The target is a PIN domain-containing protein from Nocardia: MILYLDASAIVTETTGRPPARALSAYMKRNLSARLATSVIGFVESVRGCADYGDYPGLMRDLDNRYAKIPVTDRICDLATYLPRRMKSADAIHLASAMQLERELLALVTYDDQMADVAHQLGLPVAMPGKE

The starting design is a 91-residue minibinder: GVEAFLASVEDEEDRAELEDLIEIFAREAAASGLPEDAFPPTEDEMLAFLQAYLRIKRAEEEGEDVRKDFAIVGNFLNTLFERYQAAKAAQ

Modelled complex:
């Protein structure tokens, strides 16, 4: 089983900003699950964390903790069918989580739009500490 | 090149975002502990990535118009992380 974290979740976990405690507790309850994100999530996470401090070598640290899902032709195809109002990076994240199919334990995100689209698609979504 | 492309980007926020991306790759390469030339993309690779990234950001809608751009962005990132993994394994 796989927990897929988008950049919003990774930034939360990395920076310790609210709701990081709830996220950490959720991840600890699911220690048997492997962690994954998109290769684009690494770049986004480094960019997002920079707003809150210095995190040199973060790509290396994420590479040690997260499986990197490459942006495949299938992921690109899936992303083109997602709602137009979605940001391109969010479409890649959602498509990456979709192609995990039965291995996906949850998409972990704090982006309301991504969560809403994921719910509409029948994907399991977690927003620990955000109700 | 990259400088000429950045100078051509009229929107100040778009230009700043592209400059941030370039700096992120440079900082992560420097922090990697790997040889200076093991990680960074070529100027041509960076140019293609930035152009595709900006087109996606500005895409009004339709996935067909941006499918090739998703592939360019994805291939750039896939290649960059493969270089990183290869350089790390060589140490």
């Amino acid at each position: 089983m796989i927990l897929y974290l988008d950049a919003s979740a990774i930034v939360t976990e990395t920076t310790g900003r609210p709701p990081a405690r709830a996220l950490s507790a959720y991840m600890k309850r699911n220690l048997s699950a492997r962690l994954a994100t998109s290769v684009i999530g690494f770049v986004e996470s480094v960019r997002g964390c920079a707003d809150y401090g210095d995190y040199p070598g973060l790509m290396r640290d994420l590479d040690n903790r997260y499986a990197k899902i490459p942006v495949t032709d299938r992921i690109c195809d899936l992303a083109t069918y997602l709602p137009r109002r979605m940001k391109s990076a969010d479409a890649i994240h959602l498509a990456s989580a979709m192609q995990l199919e039965r291995e996906l334990l949850a998409l972990v995100t704090y982006d309301d739009q991504m969560a809403d689209v994921a719910h509409q698609l029948g994907l399991p979504v977690a927003m620990p500490g955000k109700e | 090149g990259v400088e000429a492309f950045l100078a051509s980007v009229e929107d100040e926020e778009d230009r700043a975002e592209l400059e941030d991306l370039i700096e992120i790759f440079a900082r992560e390469a420097a922090a990697s502990g790997l040889p200076e030339d093991a990680f960074p993309p070529t100027e041509d690779e960076m140019l293609a990535f930035l152009q595709a990234y900006l087109r996606i950001k500005r895409a009004e809608e339709e996935g067909e118009d941006v499918r090739k751009d998703f592939a360019i962005v994805g291939n750039f990132l896939n290649t960059l992380f493969e270089r990183y993994q290869a350089a790390k394994a060589a140490q």

The site is mostly helical. The binder's second helix lies against target V43, V46 and M59, with acidic side chains reaching the positively charged R47. Its fourth helix covers target V39, I40 and F42, and sets a phenylalanine against a patch formed by target C76, A79, T80, S88 and I92. All structures and binding outcomes here are computed, not measured.

## Mutant 1: F81L

F81L, in the fourth helix, leaves predicted binding about the same. The phenylalanine touches target V39, F42, M59 and K68. Leucine keeps F42 and K68 and trades the others for D63, so a smaller hydrophobic side chain seems adequate. The starting design remains the running best.

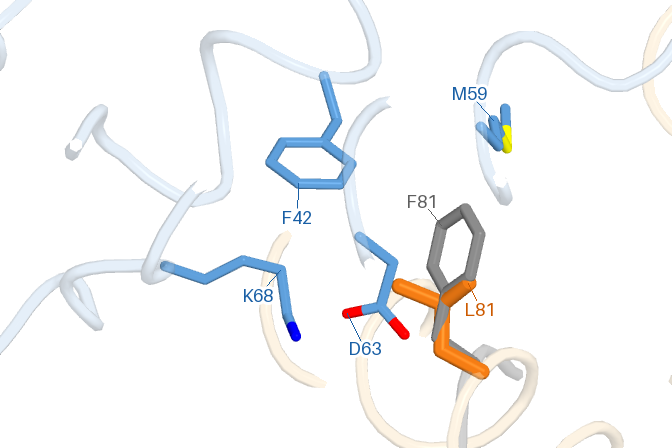
F81L with target F42, M59, D63 and K68, showing the old side chain in gray, the new in orange and target residues in blue. Throughout, dashed lines are the polar contacts of just the one model drawn; a bond that most other predictions lack is treated as absent in the text.

## Mutant 2: E17R

Predicted binding barely moves with E17R, in the second helix. A salt bridge to target R47 gives way to neighboring positive charges. That should be unfavorable, which suggests this pairing contributes little.

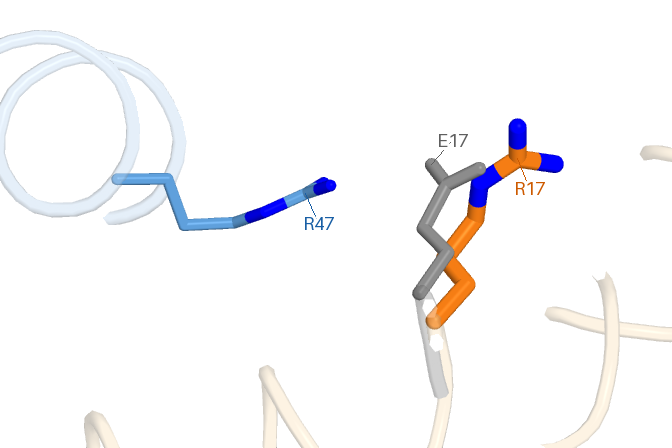
E17R beside target R47.

## Mutant 3: I24L

I24L makes no real difference to predicted binding. This second-helix isoleucine rests against target V46 and R47, while leucine, equally large but differently branched, keeps only V46.

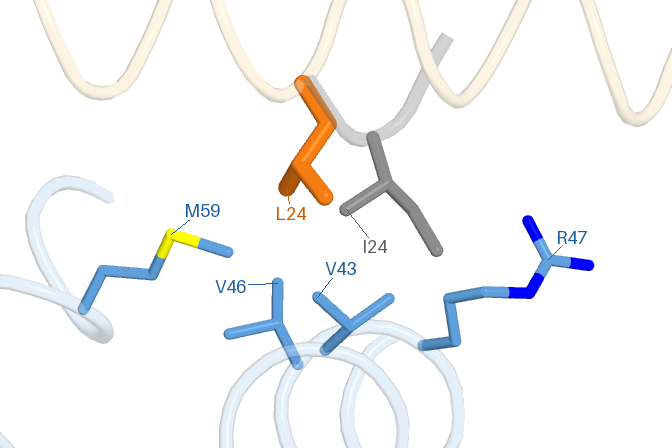
I24L with target V43, V46, R47 and M59.

## Mutant 4: L21I, F25M, F81L

Together, L21I, F25M and F81L weaken predicted binding. Binder L21 and F25 originally meet target R47 and V43, respectively, but the mutant cannot be placed reliably. Since F81L alone is tolerated, the cost probably comes from the second-helix edits or from the combination.

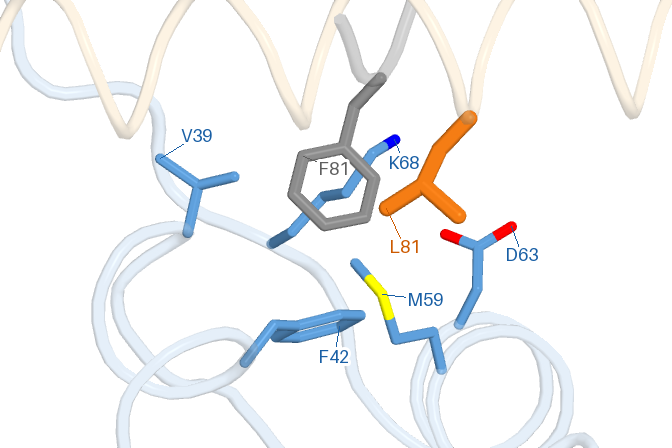
F81L with target V39, F42, M59, D63 and K68.

## Mutant 5: E17R, E28N, F81D

Predicted binding is weaker with E17R, E28N and F81D, and no dependable complex emerges. Asparagine may be too short to keep binder E28's hydrogen bonds to the backbone of target L58 and M59. Aspartate at 81 puts a charge on a largely hydrophobic surface near target D63. Either could hurt, but neither is tested alone.

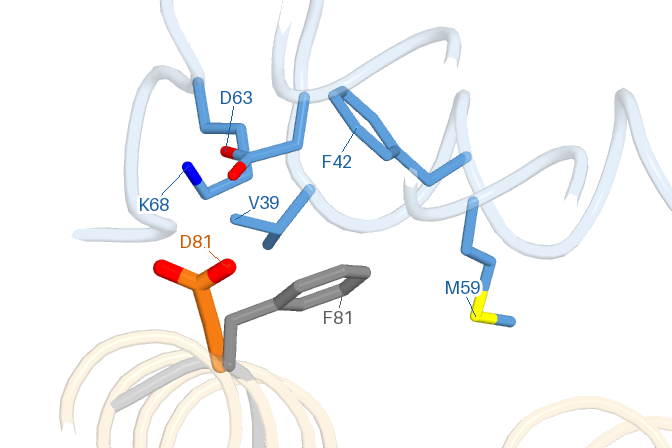
F81D, overlaid on the earlier pose, with target V39, F42, M59, D63 and K68.

## Mutant 6: F39Y

The loop edit F39Y leaves predicted binding essentially unchanged. Phenylalanine only grazes target M59 and tyrosine makes no lasting contact, as expected of a peripheral position.

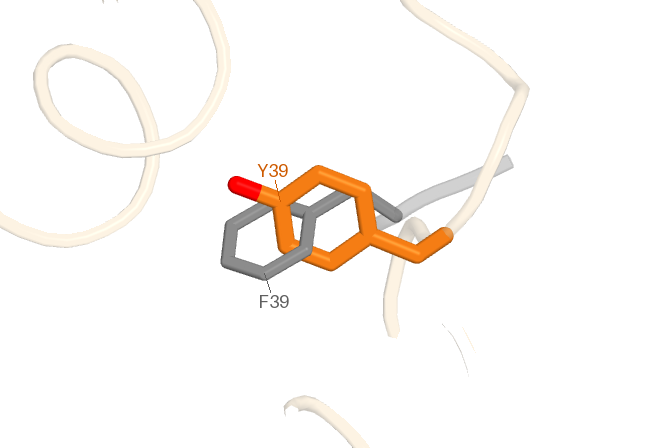
F39Y, with no target residue near enough to draw.

## Mutant 7: D20T

With D20T, in the second helix, predicted binding holds level. Threonine gives up the salt bridge to target R47, while binder R27 gains one to target D54, perhaps compensating.

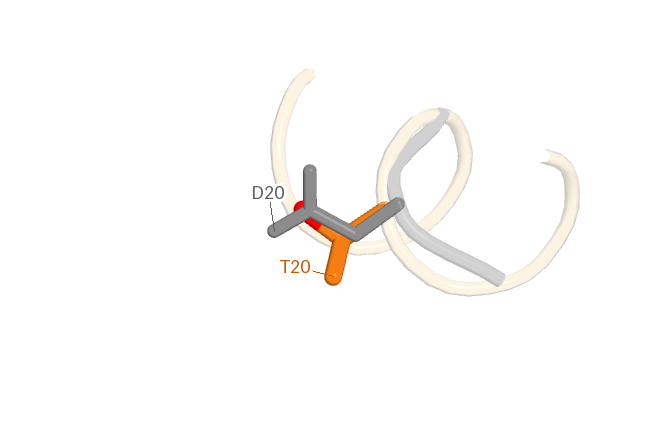
D20T, with no target residue close enough to show.

## Mutant 8: E61P

E61P strengthens predicted binding and becomes the running best. In the loop before the fourth helix, glutamate only brushes target R84. After the edit, the backbones of binder P61 and A59 both hydrogen-bond to that arginine. Proline restricts backbone motion, so it may hold the loop in a shape that presents its carbonyls to R84.

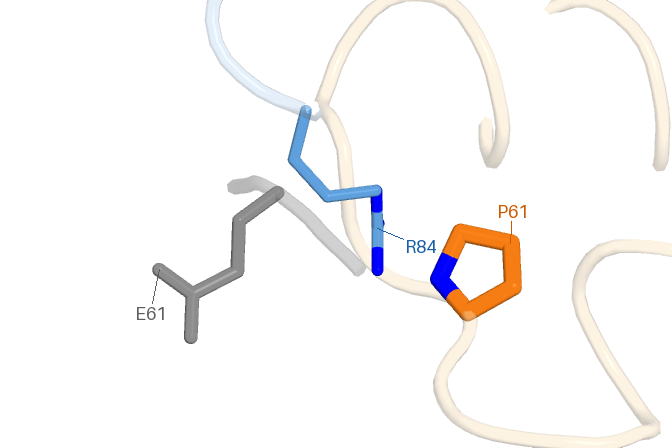
E61P beside target R84.

## Mutant 9: Y53L, E60Y, N78V

Combining Y53L, E60Y and N78V makes predicted binding far weaker, with no trustworthy pose. Beforehand, binder Y53 in the third helix has no stable contact, and loop residue E60 hardly reaches target R84. Binder N78, however, sits against target P70 and V71 and hydrogen-bonds to the V71 backbone. Valine's side chain cannot make that bond, so N78V is a plausible but unproven cause.

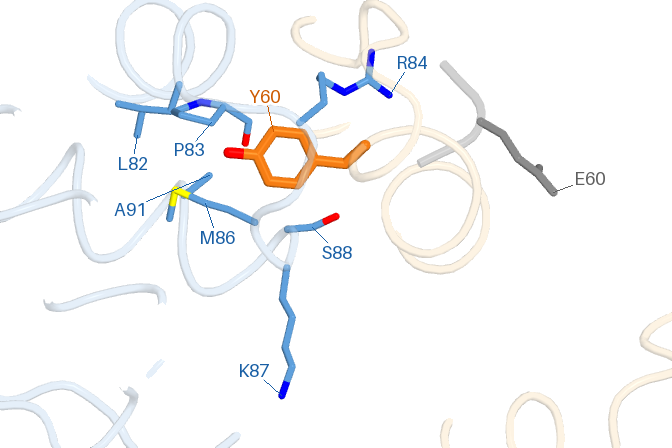
E60Y, overlaid on the earlier pose, with target residues including P83, R84, K87 and S88.

## Mutant 10: F70K

Predicted binding is far stronger with F70K, which joins E61P in the running best. The fourth-helix phenylalanine touches target C76, A79, S88 and I92, whereas lysine keeps only S88, so local contacts do not explain the gain. Farther off, binder E28 gains a hydrogen bond to the backbone of target L58, and the backbone of binder A31 gains one to target R60. The second helix may be seating better.

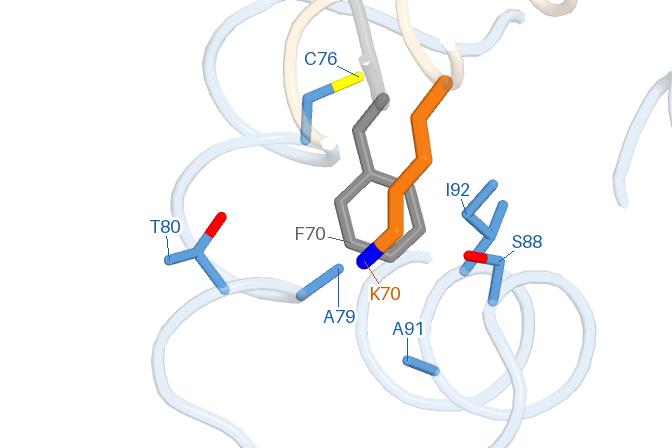
F70K with target C76, A79, T80, S88, A91 and I92.

## Mutant 11: R27Y

R27Y sharply weakens predicted binding. In the running best, this second-helix arginine forms a salt bridge with target D54, which neutral tyrosine cannot replace. That loss or the ring's bulk may be responsible, though the mutant's placement is too uncertain to tell.

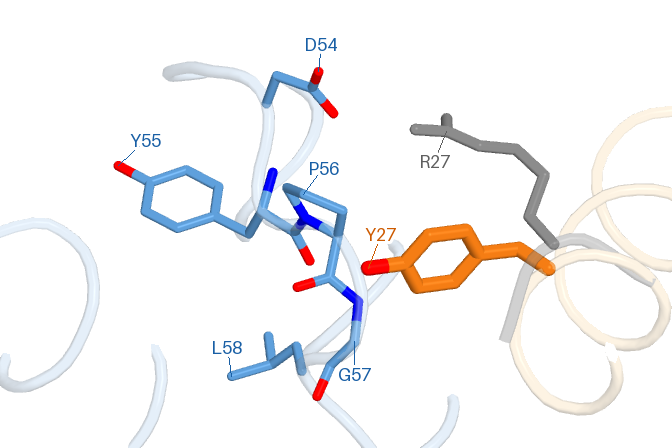
R27Y, overlaid on the earlier pose, with target D54, Y55, P56, G57 and L58.

## Mutant 12: E28L, R67Q, K70Y

E28L, R67Q and K70Y together give stronger predicted binding, and all three are carried forward. Leucine at 28 exchanges glutamate's hydrogen bonds to the target backbone for hydrophobic contact with V43, V46 and M59. Glutamine at 67 replaces a salt bridge to target D77 with a hydrogen bond and also touches T80. Tyrosine at 70 reaches beyond target S88 to C76, A79, T80, A91 and I92.

The binder also shifts: its E17 leaves target R47, its S32 meets target M59, and its E60 backbone bonds to target R84. Fuller packing may explain the gain, but no single edit can take the credit.

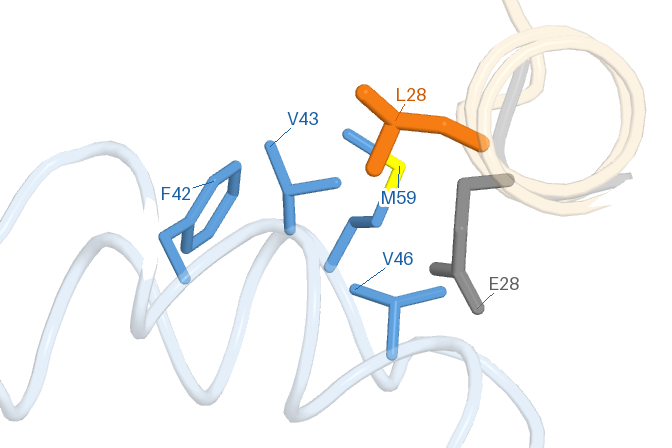
E28L with target F42, V43, V46 and M59.

## Mutant 13: L28A

After L28A, predicted binding is much as before. Alanine keeps target V43 but loses V46 and M59. New contacts elsewhere, including binder I24 against target E44, may make up the difference. The running best keeps leucine.

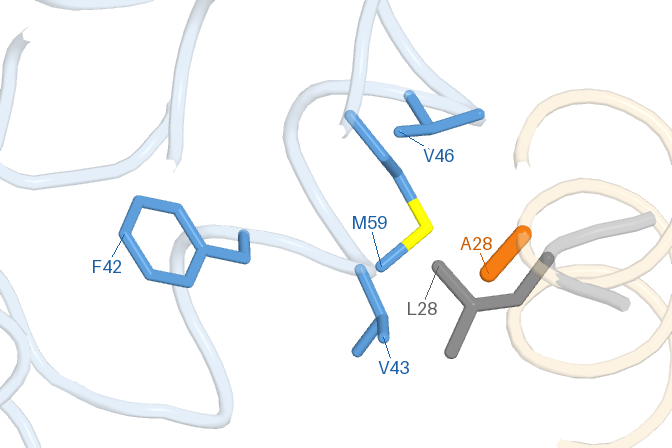
L28A with target F42, V43, V46 and M59.

## Mutant 14: R27S

R27S has little effect on predicted binding. In the shifted pose, binder R27 lies near the like charge of target R47 instead of pairing with D54. Serine removes that potential repulsion but offers only a glancing contact with target V46.

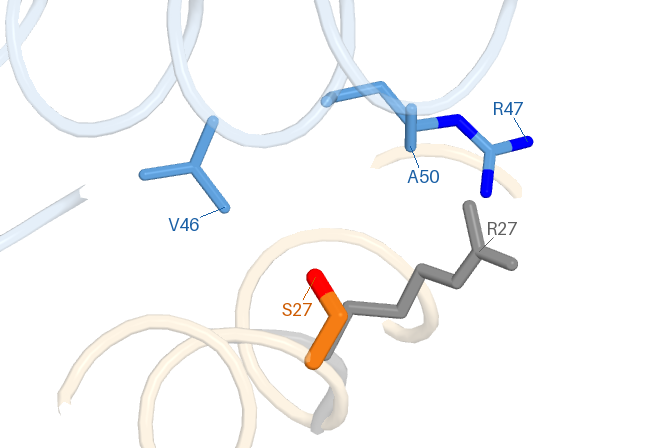
R27S with target V46, R47 and A50.

## Mutant 15: R27E

Predicted binding grows stronger with R27E, the new running best. Glutamate turns the like-charge encounter with target R47 into a salt bridge. Because serine brings no gain, the benefit probably comes from adding attraction, beyond simply removing repulsion.

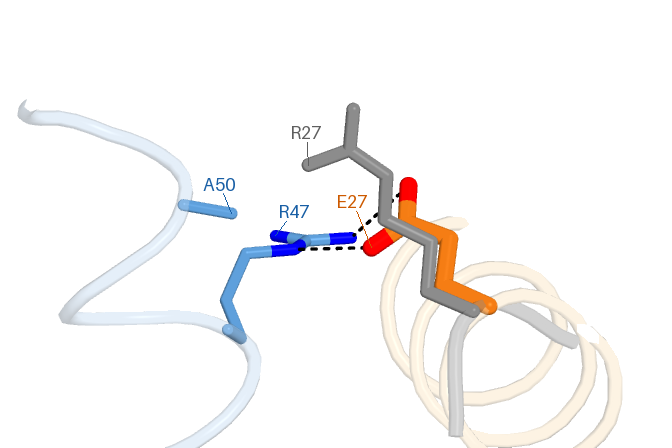
R27E with target R47 and A50.

## Mutant 16: S32A

S32A, in the second helix, makes predicted binding much weaker. Both serine and alanine touch target M59. Elsewhere, binder Y53 replaces I56 against target S88, and binder E23 gains a salt bridge to target R47. The serine hydroxyl appears to matter, but these contacts do not explain why.

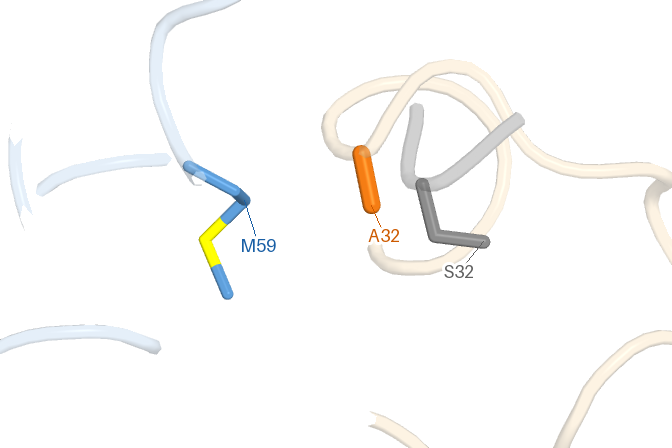
S32A beside target M59.

## Mutant 17: A71G

Predicted binding stays level with A71G. Alanine and glycine both just skim target C76, so this fourth-helix methyl group seems dispensable.

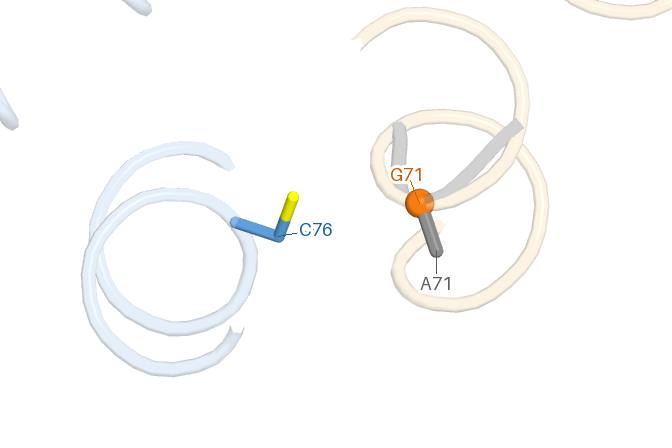
A71G beside target C76.

## Mutant 18: A71S

A71S also leaves predicted binding about where it is. Serine keeps the faint contact with target C76 and adds an equally faint one with D73. Alanine stays in the running best.

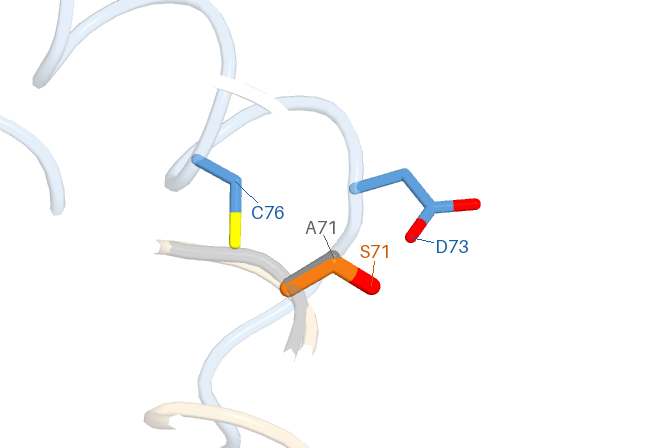
A71S with target D73 and C76.

## Mutant 19: L28F, S32E, V73M

With L28F, S32E and V73M, predicted binding is far weaker, and no reliable pose remains. In the running best, binder L28 and S32 both meet target M59, while V73 in the fourth helix scarcely reaches target I92. Every replacement is larger and one adds a charge, so crowding or charge burial is plausible, though the effects cannot be separated.

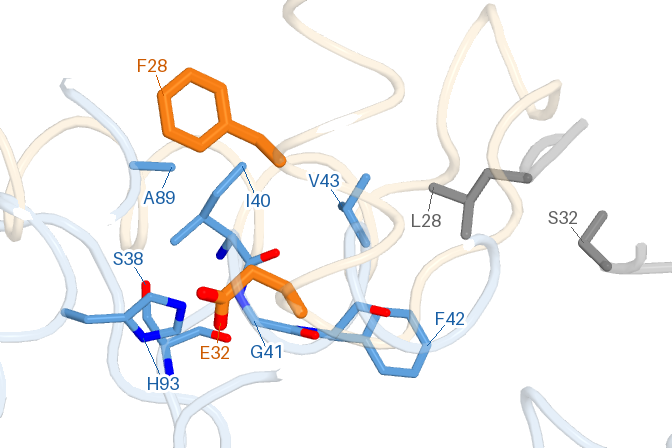
L28F and S32E, overlaid on the earlier pose, with target residues including I40, F42, V43 and H93.

## The final design

The best design overall is mutant 15: GVEAFLASVEDEEDRAELEDLIEIFAELAAASGLPEDAFPPTEDEMLAFLQAYLRIKRAEPEGEDVQKDYAIVGNFLNTLFERYQAAKAAQ

It differs from the start by R27E, E28L, E61P, R67Q and F70Y. Its predicted binding is far stronger, and its interface is modelled with confidence.

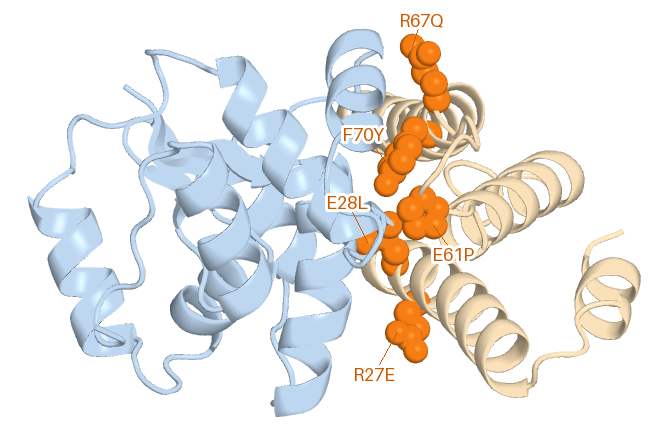
The final complex, with the target in pale blue, the binder in pale orange and side chains that differ from the start as orange spheres.

## What this target wants

On the binder's second helix, the predictions favor an acid at 27 facing target R47, hydrophobic side chains at 25 and 28 against target V43, and serine at 32 beside target M59. Position 28 accepts alanine as well as leucine. In the loop, they favor proline at 61, with nearby backbone groups free to bond to target R84.

On the fourth helix, the favored design pairs Q67 with target D77, N78 with the backbone of target V71, and Q85 and K88 with target D63. Binder L77, F81 and Y84 cover the hydrophobic surface around target I40 and F42. Binder Y70 covers the patch around target A79 and I92, although lysine's advantage over phenylalanine suggests that a ring is not essential there.

The predictions disfavor alanine at 32 and, in the earlier pose, tyrosine at 27. Adding bulk at 28 and 32, replacing N78 with valine, or putting an acid at 81 also looks risky, though that evidence comes only from combined edits.